# A minibinder for S-adenosyl-L-homocysteine hydrolase

The binder covers a helical surface on S-adenosyl-L-homocysteine hydrolase from Sphingomonadales, where nonpolar side chains lie among charged and polar ones. Every structure here is predicted, and every outcome comes from comparing computed interfaces, with nothing measured.

Target sequence: MGNFIKSTLAAAVLLAVPLNAAHAACWTETAISAAKVRDMETMLMVSALRCRASDPGILPAYNNFVRASRVALTQVNDTLRRQFADQGGLNGYDRYVTSIANRYGAGAEGLNCDDMSSILAAAQAERGSLAGLARLATAANVEPVLTGSRCALVVASRR

Starting binder, 84 residues: MDFEEKIESLKDTKNGPEFYILFLFLFQADRSGEDADELAEERLEKLSENDEVDEEELELFKEILENFDDPFDIIVEISDAFSA

Co-folded model of the target and the binder:
Amino acid sequence: MGNFIKSTLAAAVLLAVPLNAAHAACWTETAISAAKVRDMETMLMVSALRCRASDPGILPAYNNFVRASRVALTQVNDTLRRQFADQGGLNGYDRYVTSIANRYGAGAEGLNCDDMSSILAAAQAERGSLAGLARLATAANVEPVLTGSRCALVVASRR
Amino acid sequence: MDFEEKIESLKDTKNGPEFYILFLFLFQADRSGEDADELAEERLEKLSENDEVDEEELELFKEILENFDDPFDIIVEISDAFSA
Repeated sequence: MGNFIKSTLAAAVLLAVPLNAAHAACWTETAISAAKVRDMETMLMVSALRCRASDPGILPAYNNFVRASRVALTQVNDTLRRQFADQGGLNGYDRYVTSIANRYGAGAEGLNCDDMSSILAAAQAERGSLAGLARLATAANVEPVLTGSRCALVVASRR
Repeated sequence: MDFEEKIESLKDTKNGPEFYILFLFLFQADRSGEDADELAEERLEKLSENDEVDEEELELFKEILENFDDPFDIIVEISDAFSA
């Protein structure tokens, strides 16, 4: 537990004026929805690559889904970048999205190809609706690993 | 060494699985409209500073990336090799 004391000695040049509003960068509902969609997109990408033998059309379907959803997926990535502005900036964002690729890409045989094909078909049916993709990710039990507390929990616990 | 042989050689190194994750990351970045070339250059710089990564692995990775003009077609070959 003494590691912080040595680190603060090295950072003594920094301004010691704390910002009252900067205690924690919590995750808003919008940011959580973006995280769910980003996780689902990665899950579908890995599934499209792994399930080609049992579903030869899955990878072309994934590519069509991404192209149709590009505006929504750009909004997702922009929202996530903003979430990391005070958590290492672009380097923090890069580590976060790489960790998603690692979780799904390093997974053994946990993905059911029929389930993934069904989720991909549902994602295509959303026709690039960000709200629709977020609802689908929730219905598919996509659970992103958040790097901080949810804003609703922080606000509610003030009592 | 041809393209497929380079992929197989990289796969067989101790860091093969980590390079596979990196290819997945770059493919997804390209599909989502991010600058995959810039991200690849940043990752190469970090890898060149990592003592656990051999010069041969780095050279293979660079050479495979030079063929990454159409990520859709290339990711299939990479995935097939790494899943074999």

Each step makes substitutions in the working design, the best binder so far.

## The middle of the binder's helix 2

Q: Binder Ile21 rests on target Ala101, Asn102 and Gly105, and binder Phe25 on target Val97. Do I21S and F25Y together undermine the predicted binding?

A: No, they build on it, and both carry forward. Ser21 hydrogen-bonds to target Asn102, while Tyr25 keeps the Val97 contact and hydrogen-bonds to target Asp94. The new hydroxyls probably suit these polar partners, though neither can be credited alone.

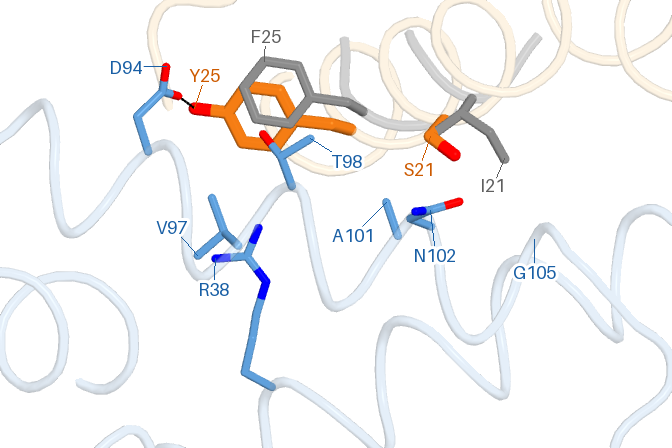
I21S and F25Y near target Asp94, Val97 and Asn102, with old side chains gray, new ones orange and target residues blue. Each close-up shows one of several predicted models, with close polar atoms joined by dashes; the text counts only contacts that most of the models share.

Q: Binder Asp30 has no lasting contact with the target. Is D30L predicted to be affinity-enhancing, affinity-reducing or neutral?

A: Affinity-reducing. Leu30 finds no partner either. Binder Leu24 gains contact with target Ala101, but Ser21 loses its hydrogen bond to Asn102, suggesting an indirect effect.

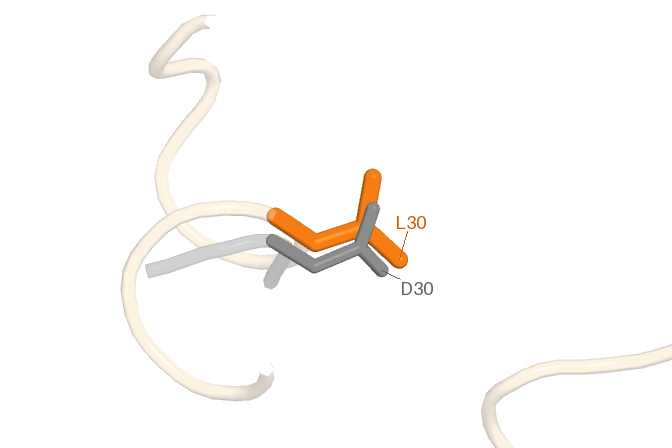
D30L, with no target residue near enough to draw.

Q: Binder Phe27 lies against target Met45. In which direction does F27E push predicted binding?

A: Sharply downward. The binder can no longer be placed reliably. A carboxylate is probably a poor substitute for an aromatic ring beside nonpolar methionine.

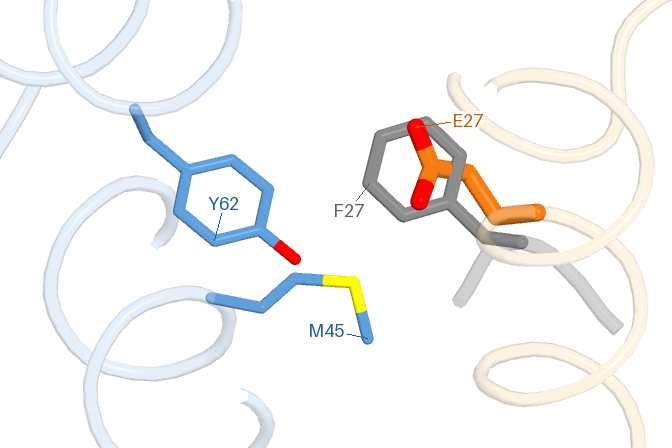
F27E beside target Met45 and Tyr62.

Q: Binder Leu24 also leans on target Met45. For modelled binding, is L24E an upgrade or a downgrade?

A: A large downgrade, leaving the binder's position uncertain. Burying a charge here likely costs it the surrounding water without supplying a partner.

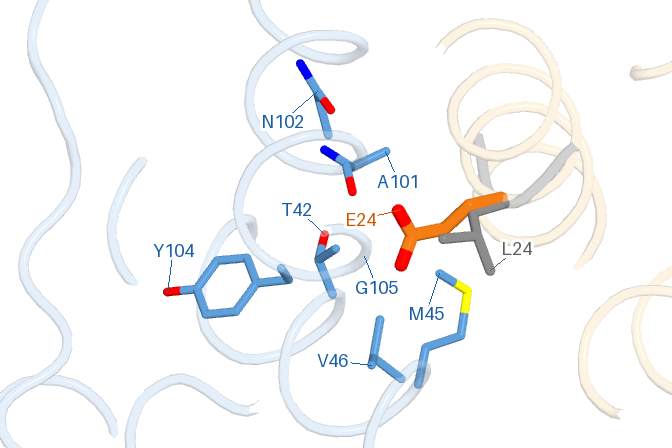
L24E overlaid on the working design's pose, near target Met45, Val46 and Ala101.

Q: Binder Leu24 contacts target Met45, while Tyr25 engages target Asp94 and Val97. Do L24G and Y25F undermine the working design's predicted binding?

A: Yes, severely, and no dependable arrangement emerges. Glycine removes a nonpolar side chain and can loosen a helix, while phenylalanine lacks the hydroxyl that reaches Asp94. Either could contribute.

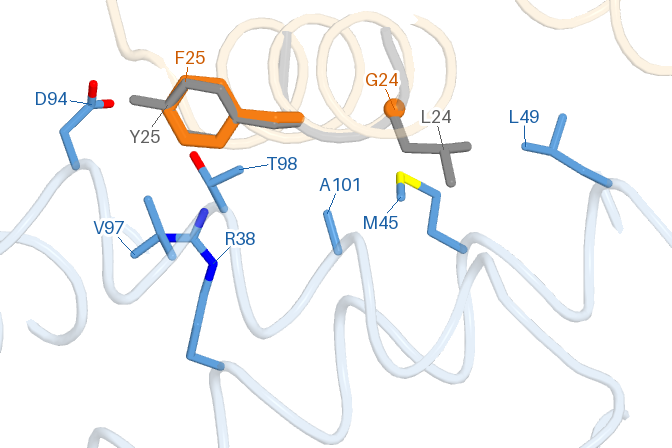
L24G and Y25F overlaid on the working design's pose, near target Met45, Asp94 and Val97.

## The end of helix 2 and its loop

Q: Gly33, in the binder's loop, grazes target Arg70. Would you class G33M as enhancing, reducing or neutral for predicted affinity?

A: Reducing. Met33 only brushes target Arg70 and Thr74, and binder Glu34 loses a hydrogen bond to target Asn77. The loop may need glycine's flexibility.

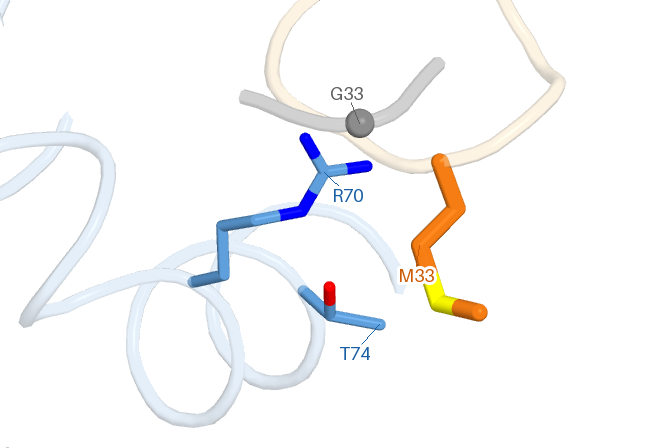
G33M near target Arg70 and Thr74.

Q: Binder Asp30 still has no regular partner on the target. Which way does D30T move computed binding?

A: Far downward, with no trustworthy placement of the binder. The contacts do not explain this. Since leucine also fares worse, aspartate may support the binder's own structure.

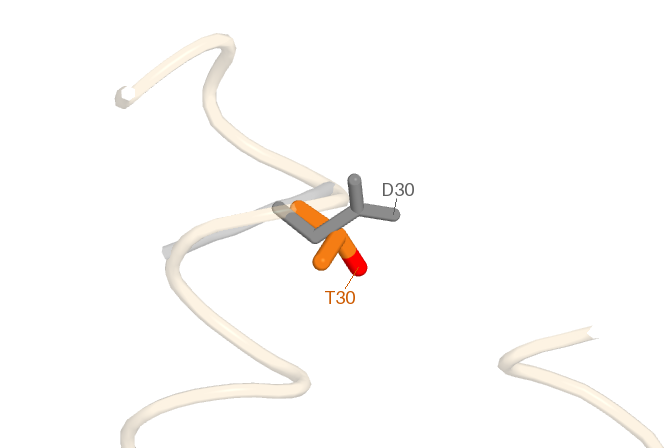
D30T overlaid on the working design's pose, with no target residue within drawing range.

Q: Binder Leu24 sits on target Met45, and Val76, in the binder's helix 5, skims target Leu49, Arg52 and Leu59. Is L24Q with V76Q a predicted upgrade or downgrade?

A: A steep downgrade, and the modelled complex becomes unreliable. Both substitutions bring polar amides to largely nonpolar surroundings, a plausible cost that cannot be divided between them.

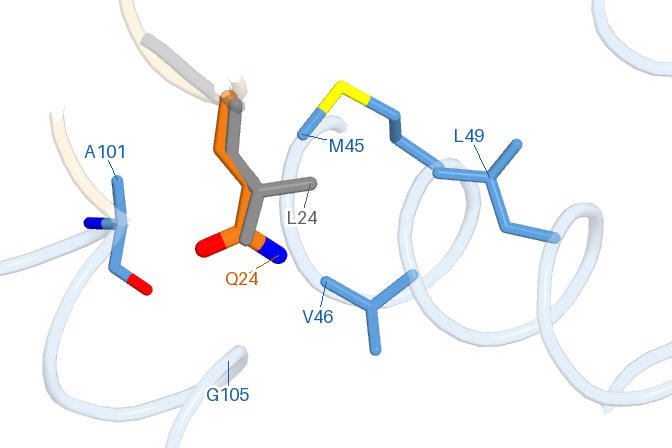
L24Q overlaid on the working design's pose, near target Met45, Val46 and Leu49.

Q: Binder Gln28 hydrogen-bonds to target Arg38, Glu41 and Thr42, and nestles against these and Met45. Does Q28M undermine the predicted binding?

A: Yes. Met28 touches the same residues but without the hydrogen bonds, and binder Arg31 loses contact with target Val66. Filling the space appears insufficient without the amide.

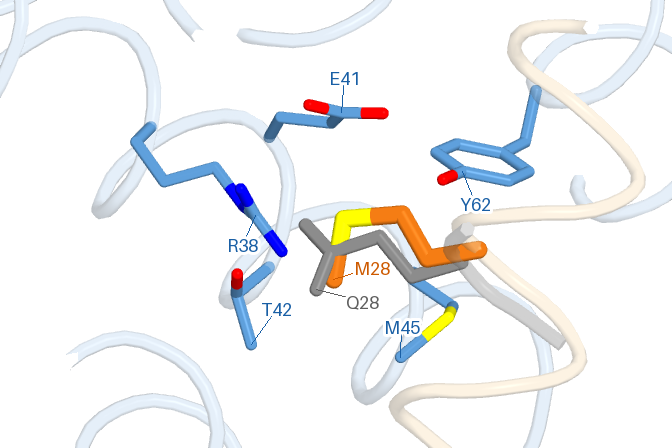
Q28M among target Arg38, Glu41, Thr42 and Met45.

Q: With binder Gln28 still bonded to target Arg38, Glu41 and Thr42, is Q28L expected to enhance affinity, reduce it or be neutral?

A: To reduce it greatly, leaving the binding arrangement in doubt. Leucine also lacks the amide, and its branched shape may fit less easily than flexible methionine.

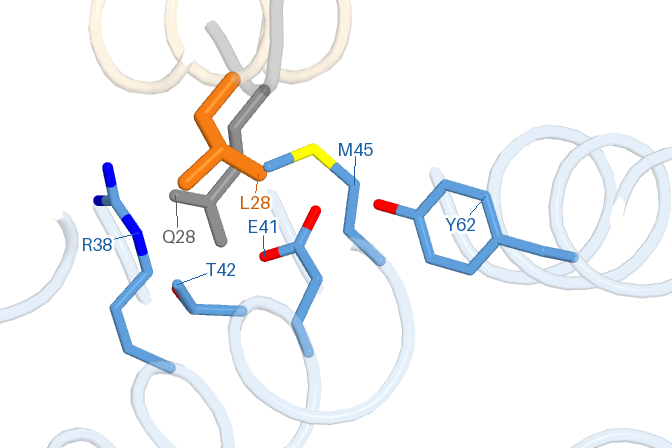
Q28L among target Arg38, Glu41, Thr42 and Met45.

Q: Binder Glu34 forms a salt bridge with target Arg81 and hydrogen bonds with Asn77 and Tyr93. Where does E34L send predicted binding?

A: Downward. Leu34 holds no lasting contact with the target. A bulky nonpolar group seems ill suited to this polar edge.

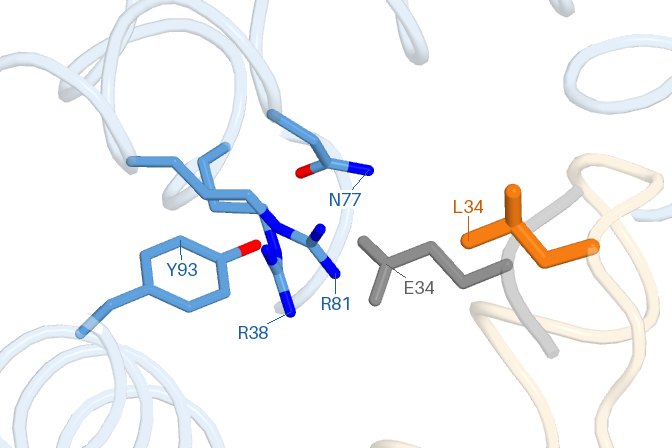
E34L near target Asn77, Arg81 and Tyr93.

Q: Binder Ser32 touches target Leu73 and hydrogen-bonds to Asn77. Is S32Q an upgrade or a downgrade in computed binding?

A: A large upgrade, and it joins the working design. Gln32 keeps both contacts and adds a hydrogen bond to target Glu41, although binder Gln28 gives up some packing against Arg38 and Thr42. The longer side chain probably helps by linking Glu41 and Asn77.

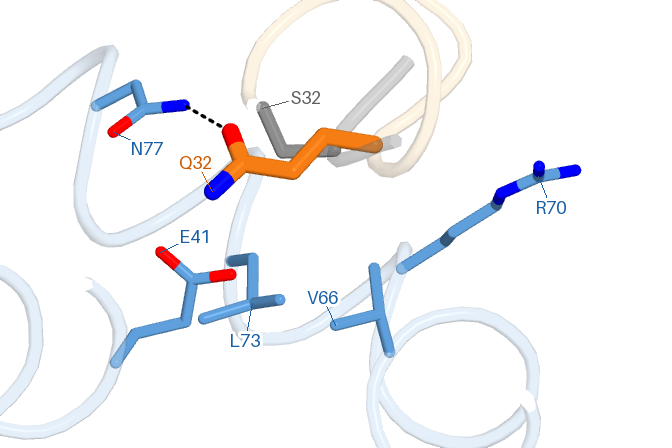
S32Q near target Glu41, Leu73 and Asn77.

## Helix 5 and the flanks of helix 2

Q: Binder Ser83 lightly touches target Arg50. Does S83D undermine the working design's predicted binding?

A: No, it keeps pace, and Ser83 stays. Asp83 settles against Arg50 and forms a salt bridge. Near the chain's end, water may compete enough to cancel the benefit.

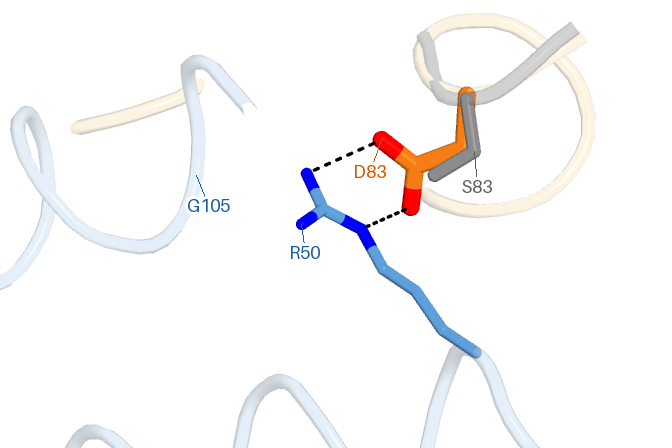
S83D near target Arg50 and Gly105.

Q: Binder Glu34 now engages the target through its salt bridge to Arg81. Is E34A enhancing, reducing or neutral for modelled affinity?

A: About neutral, so Glu34 remains. Ala34 has no regular target contact, suggesting the bridge is dispensable here. Leucine's earlier cost may reflect its bulk, or the hydrogen bonds Glu34 made before Gln32 arrived.

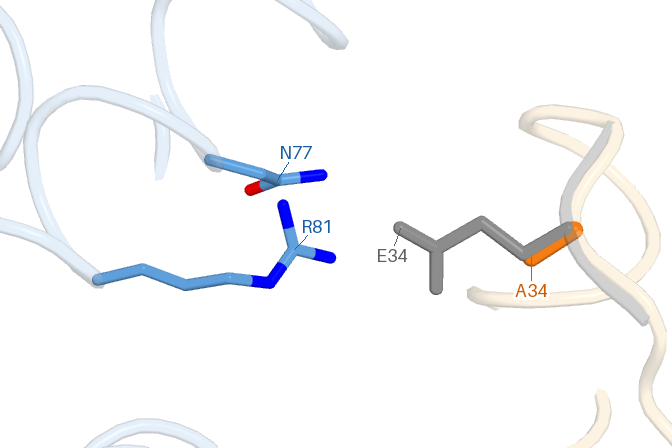
E34A near target Asn77 and Arg81.

Q: Binder Leu24 meets target Met45, and binder Phe72 covers target Leu59 and Asn63. In which direction do L24V and F72I push predicted binding?

A: Steeply downward. Val24 touches Ala101 instead of Met45, and Ile72 retains only Leu59. Binder Ser21 shifts its packing from target Asn102 to Thr98, and Tyr25 leaves Val97. Both replacements are nonpolar, so size and shape likely matter, though their effects cannot be separated.

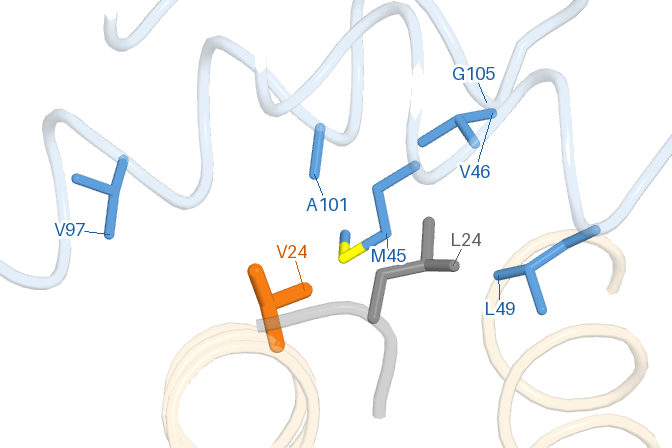
L24V near target Met45, Val97 and Ala101.

Q: Binder Gln32 links target Glu41 and Asn77 beside Leu73, while Phe72 rests on target Leu59 and Asn63. Is Q32R with F72T a predicted upgrade or downgrade?

A: A major downgrade. Arg32 forms a salt bridge with Glu41 but loses Asn77 and approaches the like-charged target Arg38. Binder Gln28 loses its bond to Glu41, and Thr72 scarcely reaches Leu59 and Asn63. Repulsion, lost packing or both could be responsible.

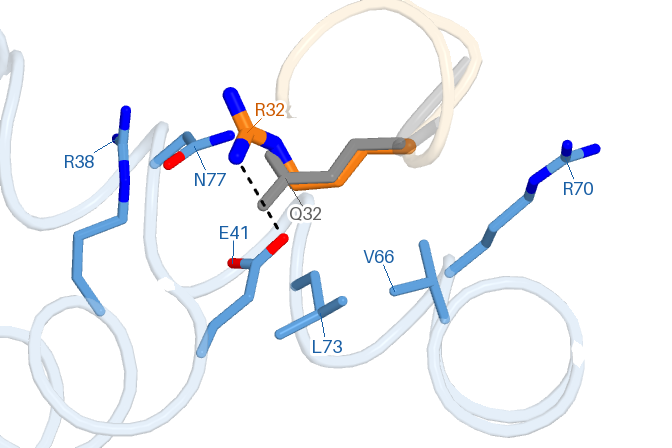
Q32R near target Arg38, Glu41 and Asn77.

Q: Binder Leu22 makes no sustained contact with the target. Does L22E undermine the predicted binding?

A: No, it improves on it and is kept. Glu22 only grazes target Thr98, but binder Leu24 gains contact with Ala101, and Tyr25 with Asp94 and Thr98. Meanwhile binder Arg43 and Lys46 lose hydrogen bonds to the target. The benefit may be indirect, through a reseating of helix 2.

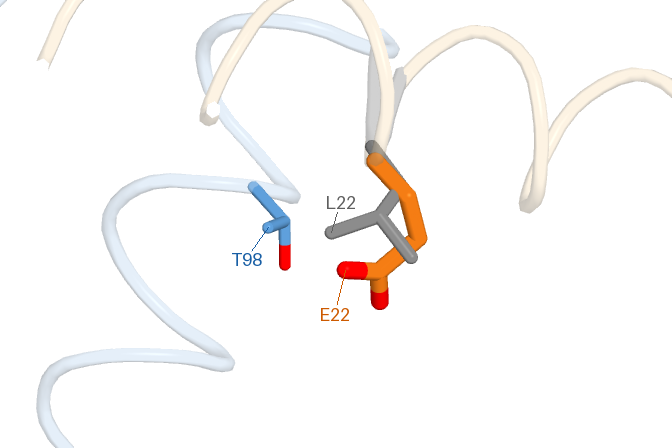
L22E beside target Thr98.

## The whole interface

The best design carries I21S, L22E, F25Y and S32Q. It is predicted to bind far better than the starting binder, and its interface is modelled with confidence.

Final binder: MDFEEKIESLKDTKNGPEFYSEFLYLFQADRQGEDADELAEERLEKLSENDEVDEEELELFKEILENFDDPFDIIVEISDAFSA

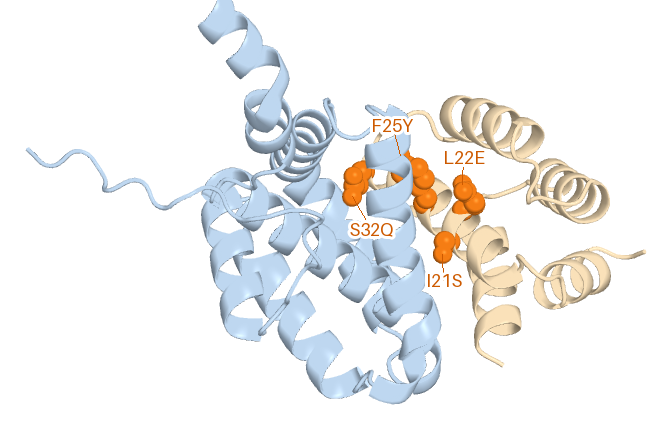
The final complex, with the target pale blue, the binder pale orange and the substituted side chains as orange spheres.

The predictions favor a nonpolar center, with binder Leu24 and Phe27 against target Met45. Beside it they favor glutamines: Gln28 for target Arg38, Glu41 and Thr42, and Gln32 for Glu41 and Asn77. The hydroxyls of binder Ser21 and Tyr25, tested as a pair, suit target Asn102 and Asp94, with glutamate preferred to leucine at nearby position 22. Binder Phe72 on target Leu59 seems worth keeping, although it is never changed alone.

The predictions argue against negative charge beside Met45, nonpolar replacements for Gln28, bulky nonpolar residues at binder positions 33 and 34, and replacing Asp30 despite its lack of contacts. Peripheral salt bridges to target Arg50 and Arg81 appear to add little.